The target is the HTH HARE-type domain of the probable DNA-directed RNA polymerase subunit delta from Bacillus cereus.

Its sequence: CSMIEVVHSVLGDKKQATTFNELVQEIAQVLGLSQEQVNAKIAQFYTDLNIDGRFINLGENRWGLRSW

Our starting antibody Fv, with heavy (HC) and light (LC) chains each numbered sequentially: VH: EVQLLESGGGLVQPGGSLRLSCAASGFTISDSLMSWVRQAPGKGLEWVSSILWFGDVTYYADSVKGRFTISRDNSKNTLYLQMNSLRAEDTAVYYCARLAGGSGYDGDYDGVWGQGTTVTVSS VL: QAVLTQPASLSASPGASASLTCTLRSGISVGDYIIYWYQQKPGSPPQYLLRYKSDSNKQQGSGVPSRFSGSKDASANAGILLISGLQSEDEADYYCMILHDSDEVFGGGTKLTVL

Predicted starting complex, target first:
């Protein structure tokens, strides 16, 4: 399961704006990633999130689903 | 108006050091993935290093690991590249760049490149 | 083995179309990547043109004419930059780029000649 799809599921369940830091923590927990693995992937993840039209930055790097 | 302006290039001997700066205006570098990309004379583009706003996570091309350090100063909205142990093959125009992005309530934003600063490593 | 491969040169006539390819090496699939495209004219820095993941996930750079468009050819494992209605001003070097394991990886560039 990709990081971006984990985030889509997490936001779908939470139904509320969620910070980027919390999203990263959720991904690390769900995928069992070490800090080193998180660091290696986080620029890729941020870029993927930032350009995916299903997500919207609601200010102060809090993220939600555009469908809301 | 979004702009990136590099400075700090010059002539340096092999083994020397140089620090490049990239002043950003029209946007905040603390919100972006920022990169250095270089171009040797008559050659293509080669990625050098990137820094992500979150946690100051840094990435380096294998050719520069251990010799170059990317950093930023959010209070000056400026990106830096400290280059140590310079070699002739580091001779290039060095560009500062912001990767294109979007999906915020402010809409998409373009990728942006600076004008470049020239580094020449020669005896 | 290079991650991205672009032909070194391509020629096309004014008014025609040019299809610039950016082929990913075996072991990675074009479907998994956003393909970024840049134009560089002699003596100038590169300029952002567009990015393409899919028809529902793409972005045209501000001021970039609509005759520039992105696509993918999955059978060739390639990103495509299509330039239609070629004009003399389109003569330039064109680079593709992907994020691969968080590294920005550029292709070698294609010199497009309009003659």
């Amino acid at each position: 399961c990709s990081m971006i799809e984990v985030v889509h599921s997490v936001l779908g369940d939470k139904k509320q704006a969620t910070t980027f830091n919390e999203l990263v923590q959720e991904i690390a927990q769900v995928l069992g990633l070490s800090q080193e693995q998180v660091n290696a992937k986080i620029a890729q993840f941020y870029t993927d999130l930032n350009i995916d039209g299903r997500f919207i930055n609601l200010g102060e790097n809090r993220w939600g689903l555009r469908s809301w | 108006e979004v702009q990136l302006l590099e400075s700090g290039g010059g002539l340096v001997q092999p083994g020397g050091s140089l620090r490049l700066s990239c002043a950003a205006s029209g946007f905040t570098i603390s919100d972006s993935l920022m990169s250095w990309v270089r171009q040797a004379p008559g050659k293509g583009l080669e990625w050098v290093s990137s820094i992500l706003w979150f946690g100051d996570v840094t990435y380096y091309a294998d050719s520069v690991k251990g010799r170059f350090t990317i950093s930023r100063d959010n209070s000056k909205n400026t990106l830096y590249l400290q280059m140590n142990s310079l070699r002739a093959e580091d001779t290039a125009v060095y560009y500062c760049a912001r990767l294109a992005g979007g999906s915020g309530y402010d809409g998409d934003y373009d990728g942006v490149w600076g004008q470049g600063t020239t580094v020449t490593v020669s005896s | 083995q290079a991650v991205l491969t672009q032909p070194a040169s391509l020629s096309a006539s004014p008014g025609a179309s040019a299809s610039l390819t950016c082929t990913l090496r075996s072991g990675i699939s074009v479907g998994d990547y956003i393909i970024y495209w840049y134009q560089q004219k002699p003596g100038s820095p590169p300029q952002y043109l567009l990015r393409y993941k899919s028809d529902s996930n793409k972005q045209q750079g501000s001021g970039v004419p609509s005759r520039f468009s992105g696509s993918k050819d999955a059978s060739a494992n390639a990103g495509i930059l299509l330039i239609s209605g070629l004009q003399s001003e389109d003569e330039a070097d064109y680079y593709c780029m992907i994020l691969h394991d968080s590294d920005e990886v550029f292709g070698g560039g294609t010199k497009l000649t309009v003659l």

Every structure and every effect on binding here is a computed prediction, not a measurement.

We begin with the LC N57R + LC H100R variant. The verdict is a better predicted binder, and it becomes the incumbent, the design we build on. LC N57 only grazes target I51 and D52, whereas the long, positive arginine forms salt bridges with target E5 and D52, despite lying near target R54. LC R100 finds no steady partner, but LC K53 gains a salt bridge to target D48. Matching this acidic patch is the likely benefit, though neither substitution is tested alone.

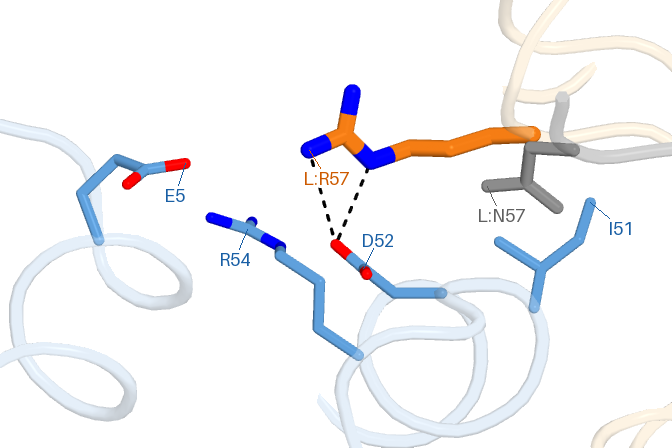
LC N57R beside target E5, I51, D52 and R54, with the old side chain gray, the new one orange and target residues blue. Throughout, dashed lines are the polar contacts of just the one model drawn; the discussion ignores those that don't recur across predictions.

With HC Y59V + HC Y105T + LC Y36S included, the binder is expected to underperform the incumbent. HC Y59 hydrogen-bonds to the backbone of target N39 and rests on target A43, and the short, nonpolar valine does neither. HC position 105 trades target L58 for I56, while LC position 36 loses a faint contact with target T47. Any of the three missing rings could matter.

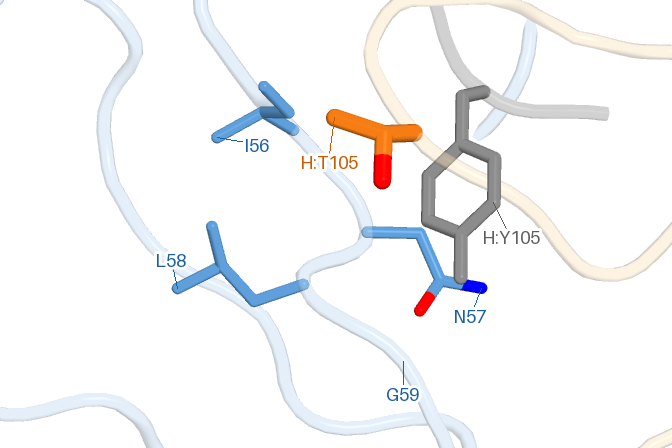
HC Y105T with target I56, N57, L58 and G59.

What HC F54Y + HC D106Q + LC R57H does, basically, is reduce predicted binding. HC Y54 keeps the phenylalanine's contacts and adds target V24, and HC position 106 stays disengaged. The likelier cost lies with LC H57: mostly uncharged, it offers a hydrogen bond to target D52 in place of arginine's salt bridges. The bridge from LC K53 to target D48 goes too.

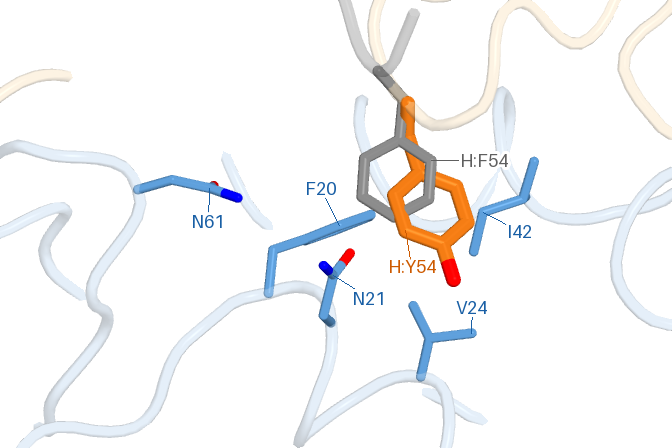
HC F54Y among target F20, N21, V24 and I42.

Next is HC S103Y + HC D106Q + LC I34N, and the computed verdict is an impaired binder. HC Y103 settles against target N57, while HC Q106 has no lasting contact. But where LC I34 spans target T47, D48 and I51, the polar asparagine keeps only I51, and LC K53 again loses its salt bridge. Those losses may outweigh the new ring contact.

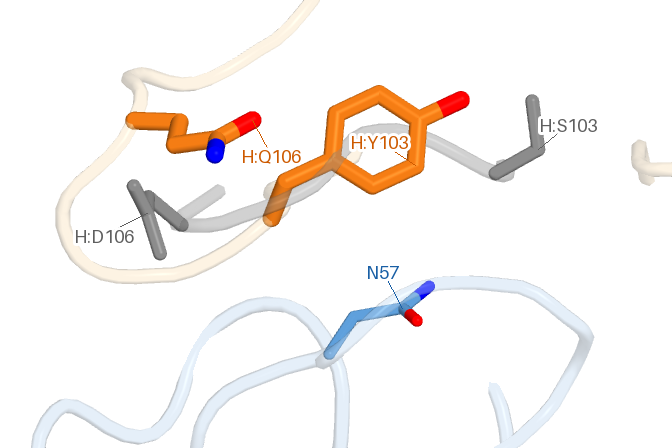
HC S103Y + HC D106Q near target N57, with the old binder overlaid on the new pose.

As long as it carries HC V57L + LC S102W, the binder is predicted to track the incumbent closely, so we keep neither. LC S102 hydrogen-bonds to the target backbone at A40 and A43; tryptophan instead lies across target I42, A43 and Y46. HC L57 makes no steady contact. The pose shifts, and the new packing seems to offset what is lost.

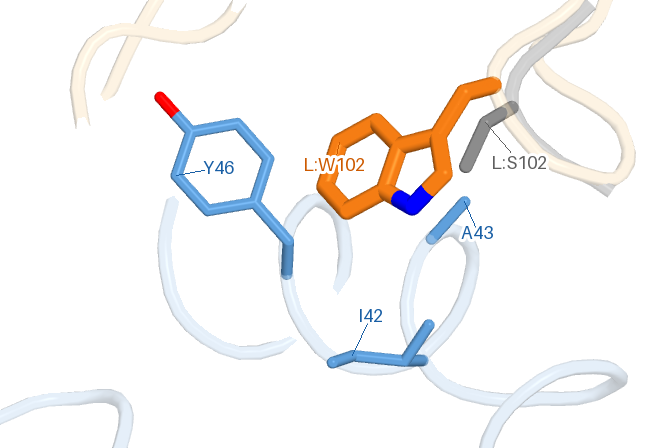
LC S102W with target I42, A43 and Y46, the old binder overlaid on the new pose.

What HC W53Y + LC R57H does is sharply reduce predicted binding. In the incumbent, HC W53 sits against target F20, Y46 and N61 and hydrogen-bonds to Y46, while LC R57 holds the acidic patch. The variant cannot be placed reliably, so we have no new contacts to read. Disturbing both regions at once may be too much.

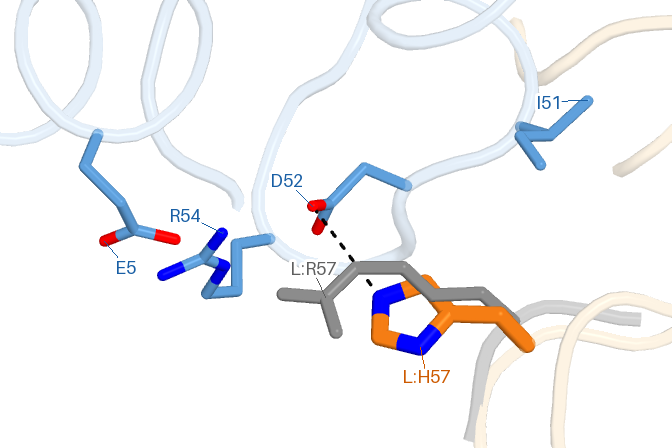
LC R57H with target E5, I51, D52 and R54.

For HC Y105L + LC I34V, the verdict is a weaker modelled binder. HC position 105 moves from target L58 to I56. LC V34, just one carbon smaller than isoleucine, retains target I51 but lets go of T47 and D48, and the LC K53 salt bridge disappears. This suggests that reach matters here as well as hydrophobicity.

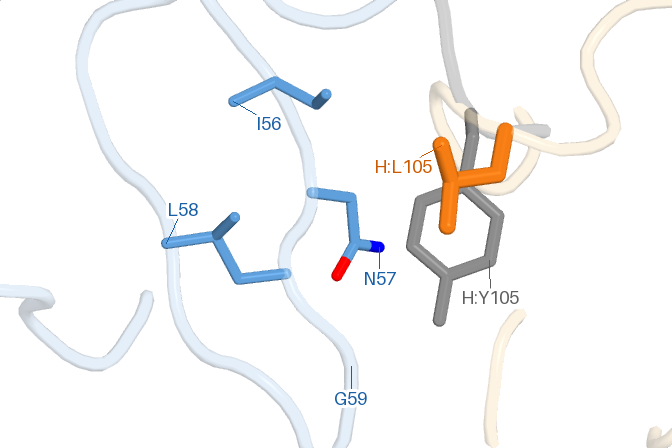
HC Y105L beside target I56, N57, L58 and G59.

With HC Y105L + LC R51W in place, the binder is expected to fall behind the incumbent. This time HC L105 contacts target I56 and L58 and pairs backbones with target N57. LC W51 still leans on target I51 but lacks arginine's hydrogen bond to target N50. The salt bridges to target D48 and D52 also vanish, so the bulky ring may unsettle its charged neighbors.

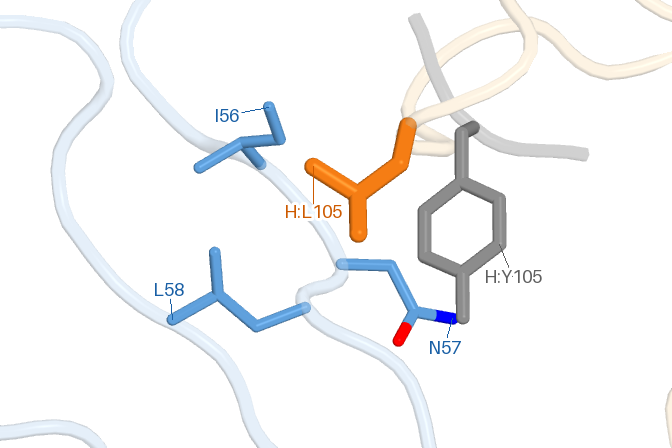
HC Y105L with target I56, N57 and L58, the old binder overlaid on the new pose.

What HC W53G + HC Y105S + LC L99I does, basically, is leave predicted binding as it was, and the incumbent stays. Glycine gives up all of the tryptophan's contacts, but HC L33 and HC F54 move onto target Y46. HC S105 pairs backbones with target N57, and LC position 99 extends its contact from target T47 to A43 and Q44 as well. Apparently the loss of HC W53 can be compensated.

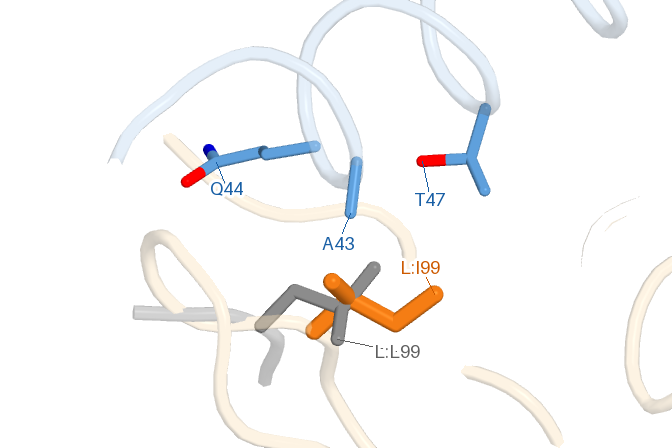
LC L99I against target A43, Q44 and T47.

Now take HC Y105G + LC I34T + LC L99F. The predicted verdict is an impaired binder. HC G105 loses target L58, and LC F99 adds target Q44 to its T47 contact. LC T34 exchanges isoleucine's broad packing for a hydrogen bond to target D48, which loses its salt bridge with LC K53. That looks like a poor trade.

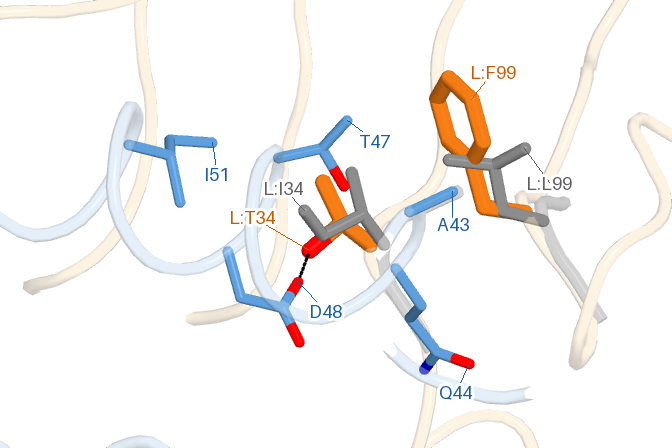
LC I34T + LC L99F with target Q44, T47, D48 and I51.

As long as HC G102S + LC L99I is included, the binder is predicted to outbind the incumbent by a wide margin, and this variant takes over. LC I99 shifts from target T47 to A43 and Q44, while HC S102 merely brushes target Y46. Their neighbors gain backbone hydrogen bonds, HC S103 to target Y46 and LC D101 to target Q44. Both loops may sit better on the target helix, but we cannot divide the credit.

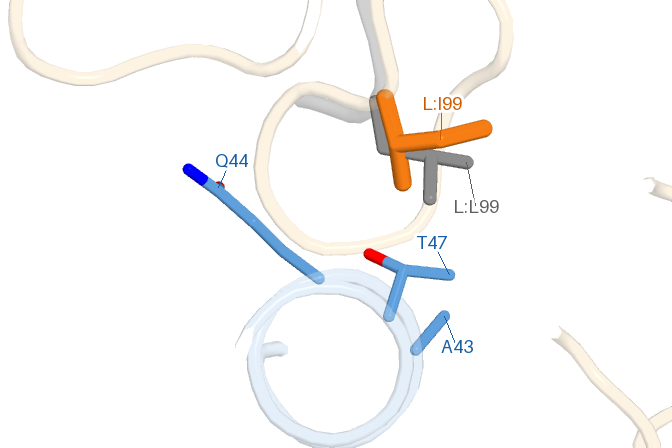
LC L99I beside target A43, Q44 and T47.

What HC T28S + HC V57L does is leave modelled binding about where it was, so neither is kept. HC position 28 has no steady contact either way, and leucine at HC position 57 meets target N39 just as valine does. Elsewhere, gains and losses appear to cancel.

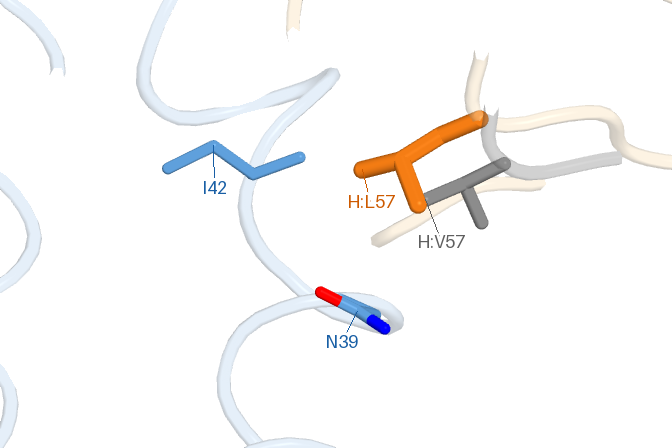
HC V57L near target N39 and I42.

For HC W53G + HC V57L + HC G104S, the verdict is a poorer predicted binder. HC S104 makes new contacts with target N50, N57 and W63, and HC L57 stays on target N39. However, HC G53 abandons target F20 and Y46, the pose shifts, and HC F54 comes off target F20 and N21. This time the gains seem too small to replace the aromatic packing.

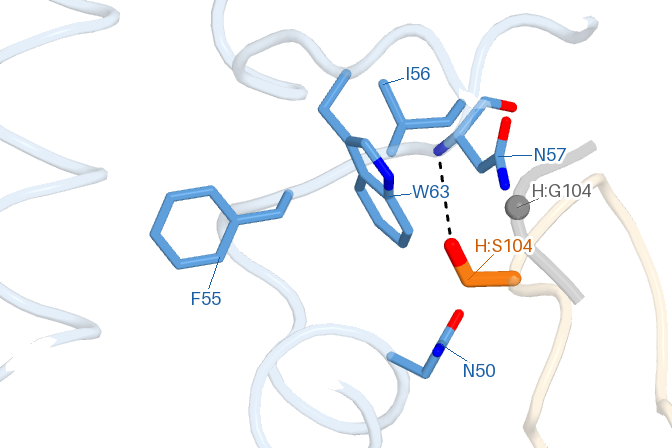
HC G104S with target N50, N57 and W63, the old binder overlaid on the new pose.

With HC G101V + LC Y33S + LC I34Y included, the binder is expected to fall far short of the incumbent. Beforehand, HC G101 skims target Y46, T47 and N50, LC Y33 rests on target Q44, and LC I34 covers target T47 and I51. Afterward, no trustworthy pose emerges. Crowding by the two larger side chains is plausible, as is the cost of losing the LC Y33 ring.

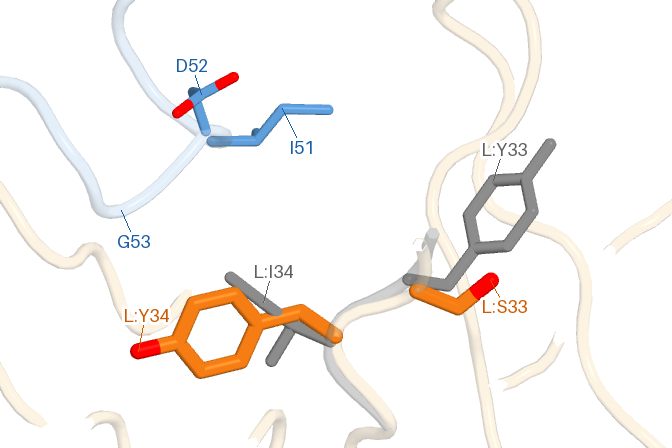
LC I34Y + LC Y33S with target I51, D52 and G53, the old binder overlaid on the new pose.

What HC Y105D + HC D106P + HC Y109N does is boost predicted binding slightly, giving us a new incumbent. HC D105 drops the tyrosine's contact with target E60, HC P106 gains one with target N57, and HC N109 just reaches target N50. Proline may also stiffen the loop, although these modest changes do not clearly explain the gain.

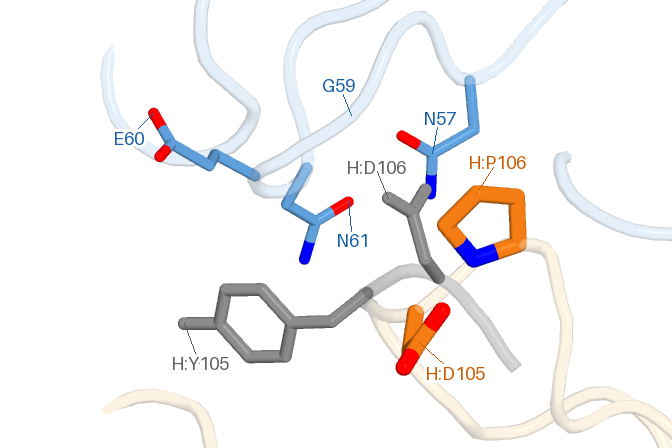
HC Y105D + HC D106P near target N57, G59, E60 and N61.

Then comes HC F54Y + HC N109Q. The computed verdict is an equivalent binder, and the incumbent stands. Either ring at HC position 54 covers target F20, N21 and V24, so the hydroxyl seems tolerated. The longer HC Q109 hydrogen-bonds to target N50, but LC D101 loses its salt bridge to target K41.

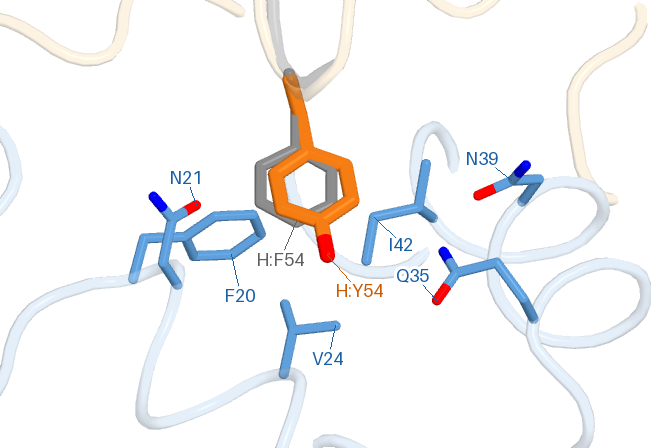
HC F54Y beside target F20, N21 and V24.

Carrying HC F54H + LC I34K, the binder is predicted to underperform the incumbent badly, and its placement is too uncertain to interpret. HC F54 normally lies on target F20, N21 and V24, and LC I34 on target T47 and I51. A polar ring and a positive charge probably suit these largely nonpolar contacts poorly.

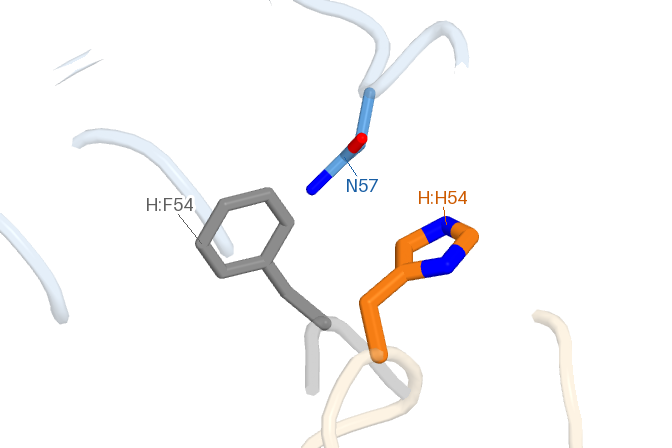
HC F54H with target N57, the old binder overlaid on the new pose.

What HC W53V + HC P106D + LC R57S does, basically, is cut predicted binding steeply. HC V53 keeps target Y46 but loses F20 and N61. HC D106 leaves target N57, and the short, neutral LC S57 gives up the salt bridge to target D52. With three patches weakened together, we cannot single one out.

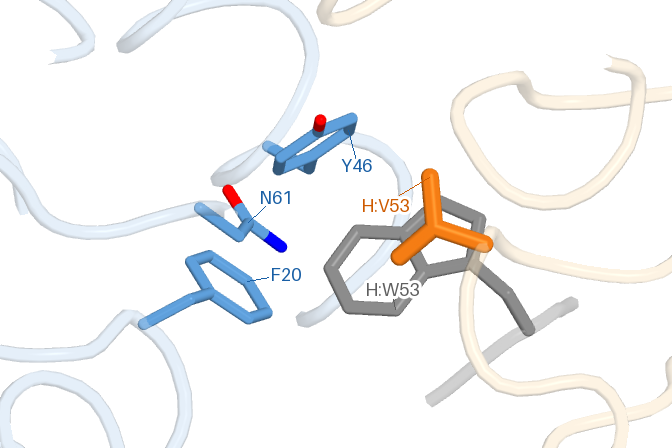
HC W53V with target F20, Y46 and N61.

The best design overall therefore carries HC G102S + HC Y105D + HC D106P + HC Y109N and LC N57R + LC L99I + LC H100R. It is predicted to bind far better than the start, with a confidently modelled interface.

Its sequence: VH: EVQLLESGGGLVQPGGSLRLSCAASGFTISDSLMSWVRQAPGKGLEWVSSILWFGDVTYYADSVKGRFTISRDNSKNTLYLQMNSLRAEDTAVYYCARLAGSSGDPGDNDGVWGQGTTVTVSS VL: QAVLTQPASLSASPGASASLTCTLRSGISVGDYIIYWYQQKPGSPPQYLLRYKSDSRKQQGSGVPSRFSGSKDASANAGILLISGLQSEDEADYYCMIIRDSDEVFGGGTKLTVL

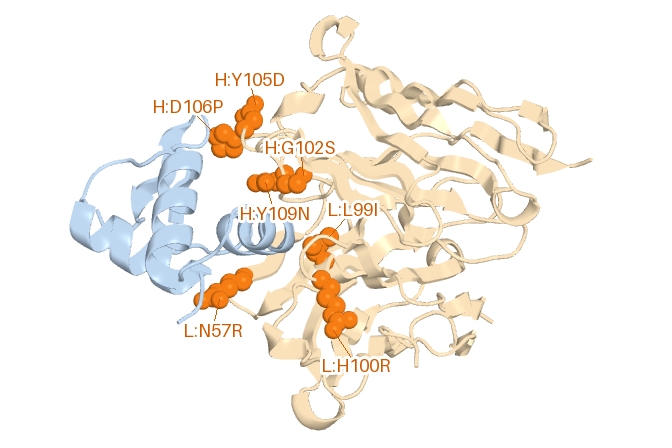
The whole final complex, with the target pale blue, the binder pale orange and side chains that differ from the start as orange spheres.

So what does this target want? Since the substitutions always come in groups, our answer is an inference. The predictions favor positive side chains facing target D48 and D52, supplied by LC K53 and LC R57, with LC R51 hydrogen-bonding to target N50 nearby. They also favor isoleucine at LC position 34, over target T47 and I51: every variant replacing it fares worse, whether the newcomer is smaller, larger, polar or charged.

Around target F20, V24 and Y46, the predictions favor aromatic packing from HC W53 and HC F54. Tyrosine appears acceptable at HC position 54, while removing the tryptophan is tolerated in only one combination. Along the target helix from N39 to Y46, they favor close contact from LC I99 and hydrogen bonds from HC Y59, HC S103, LC D101 and LC S102, many involving backbone atoms. Serine at HC position 102 accompanies that fit, and HC P106 adds a compact contact with target N57.

Finally, the predictions argue against stripping charge from LC position 57, replacing LC I34, or thinning several contact patches at once. They favor adding contacts only where the existing salt bridges and hydrophobic packing largely survive.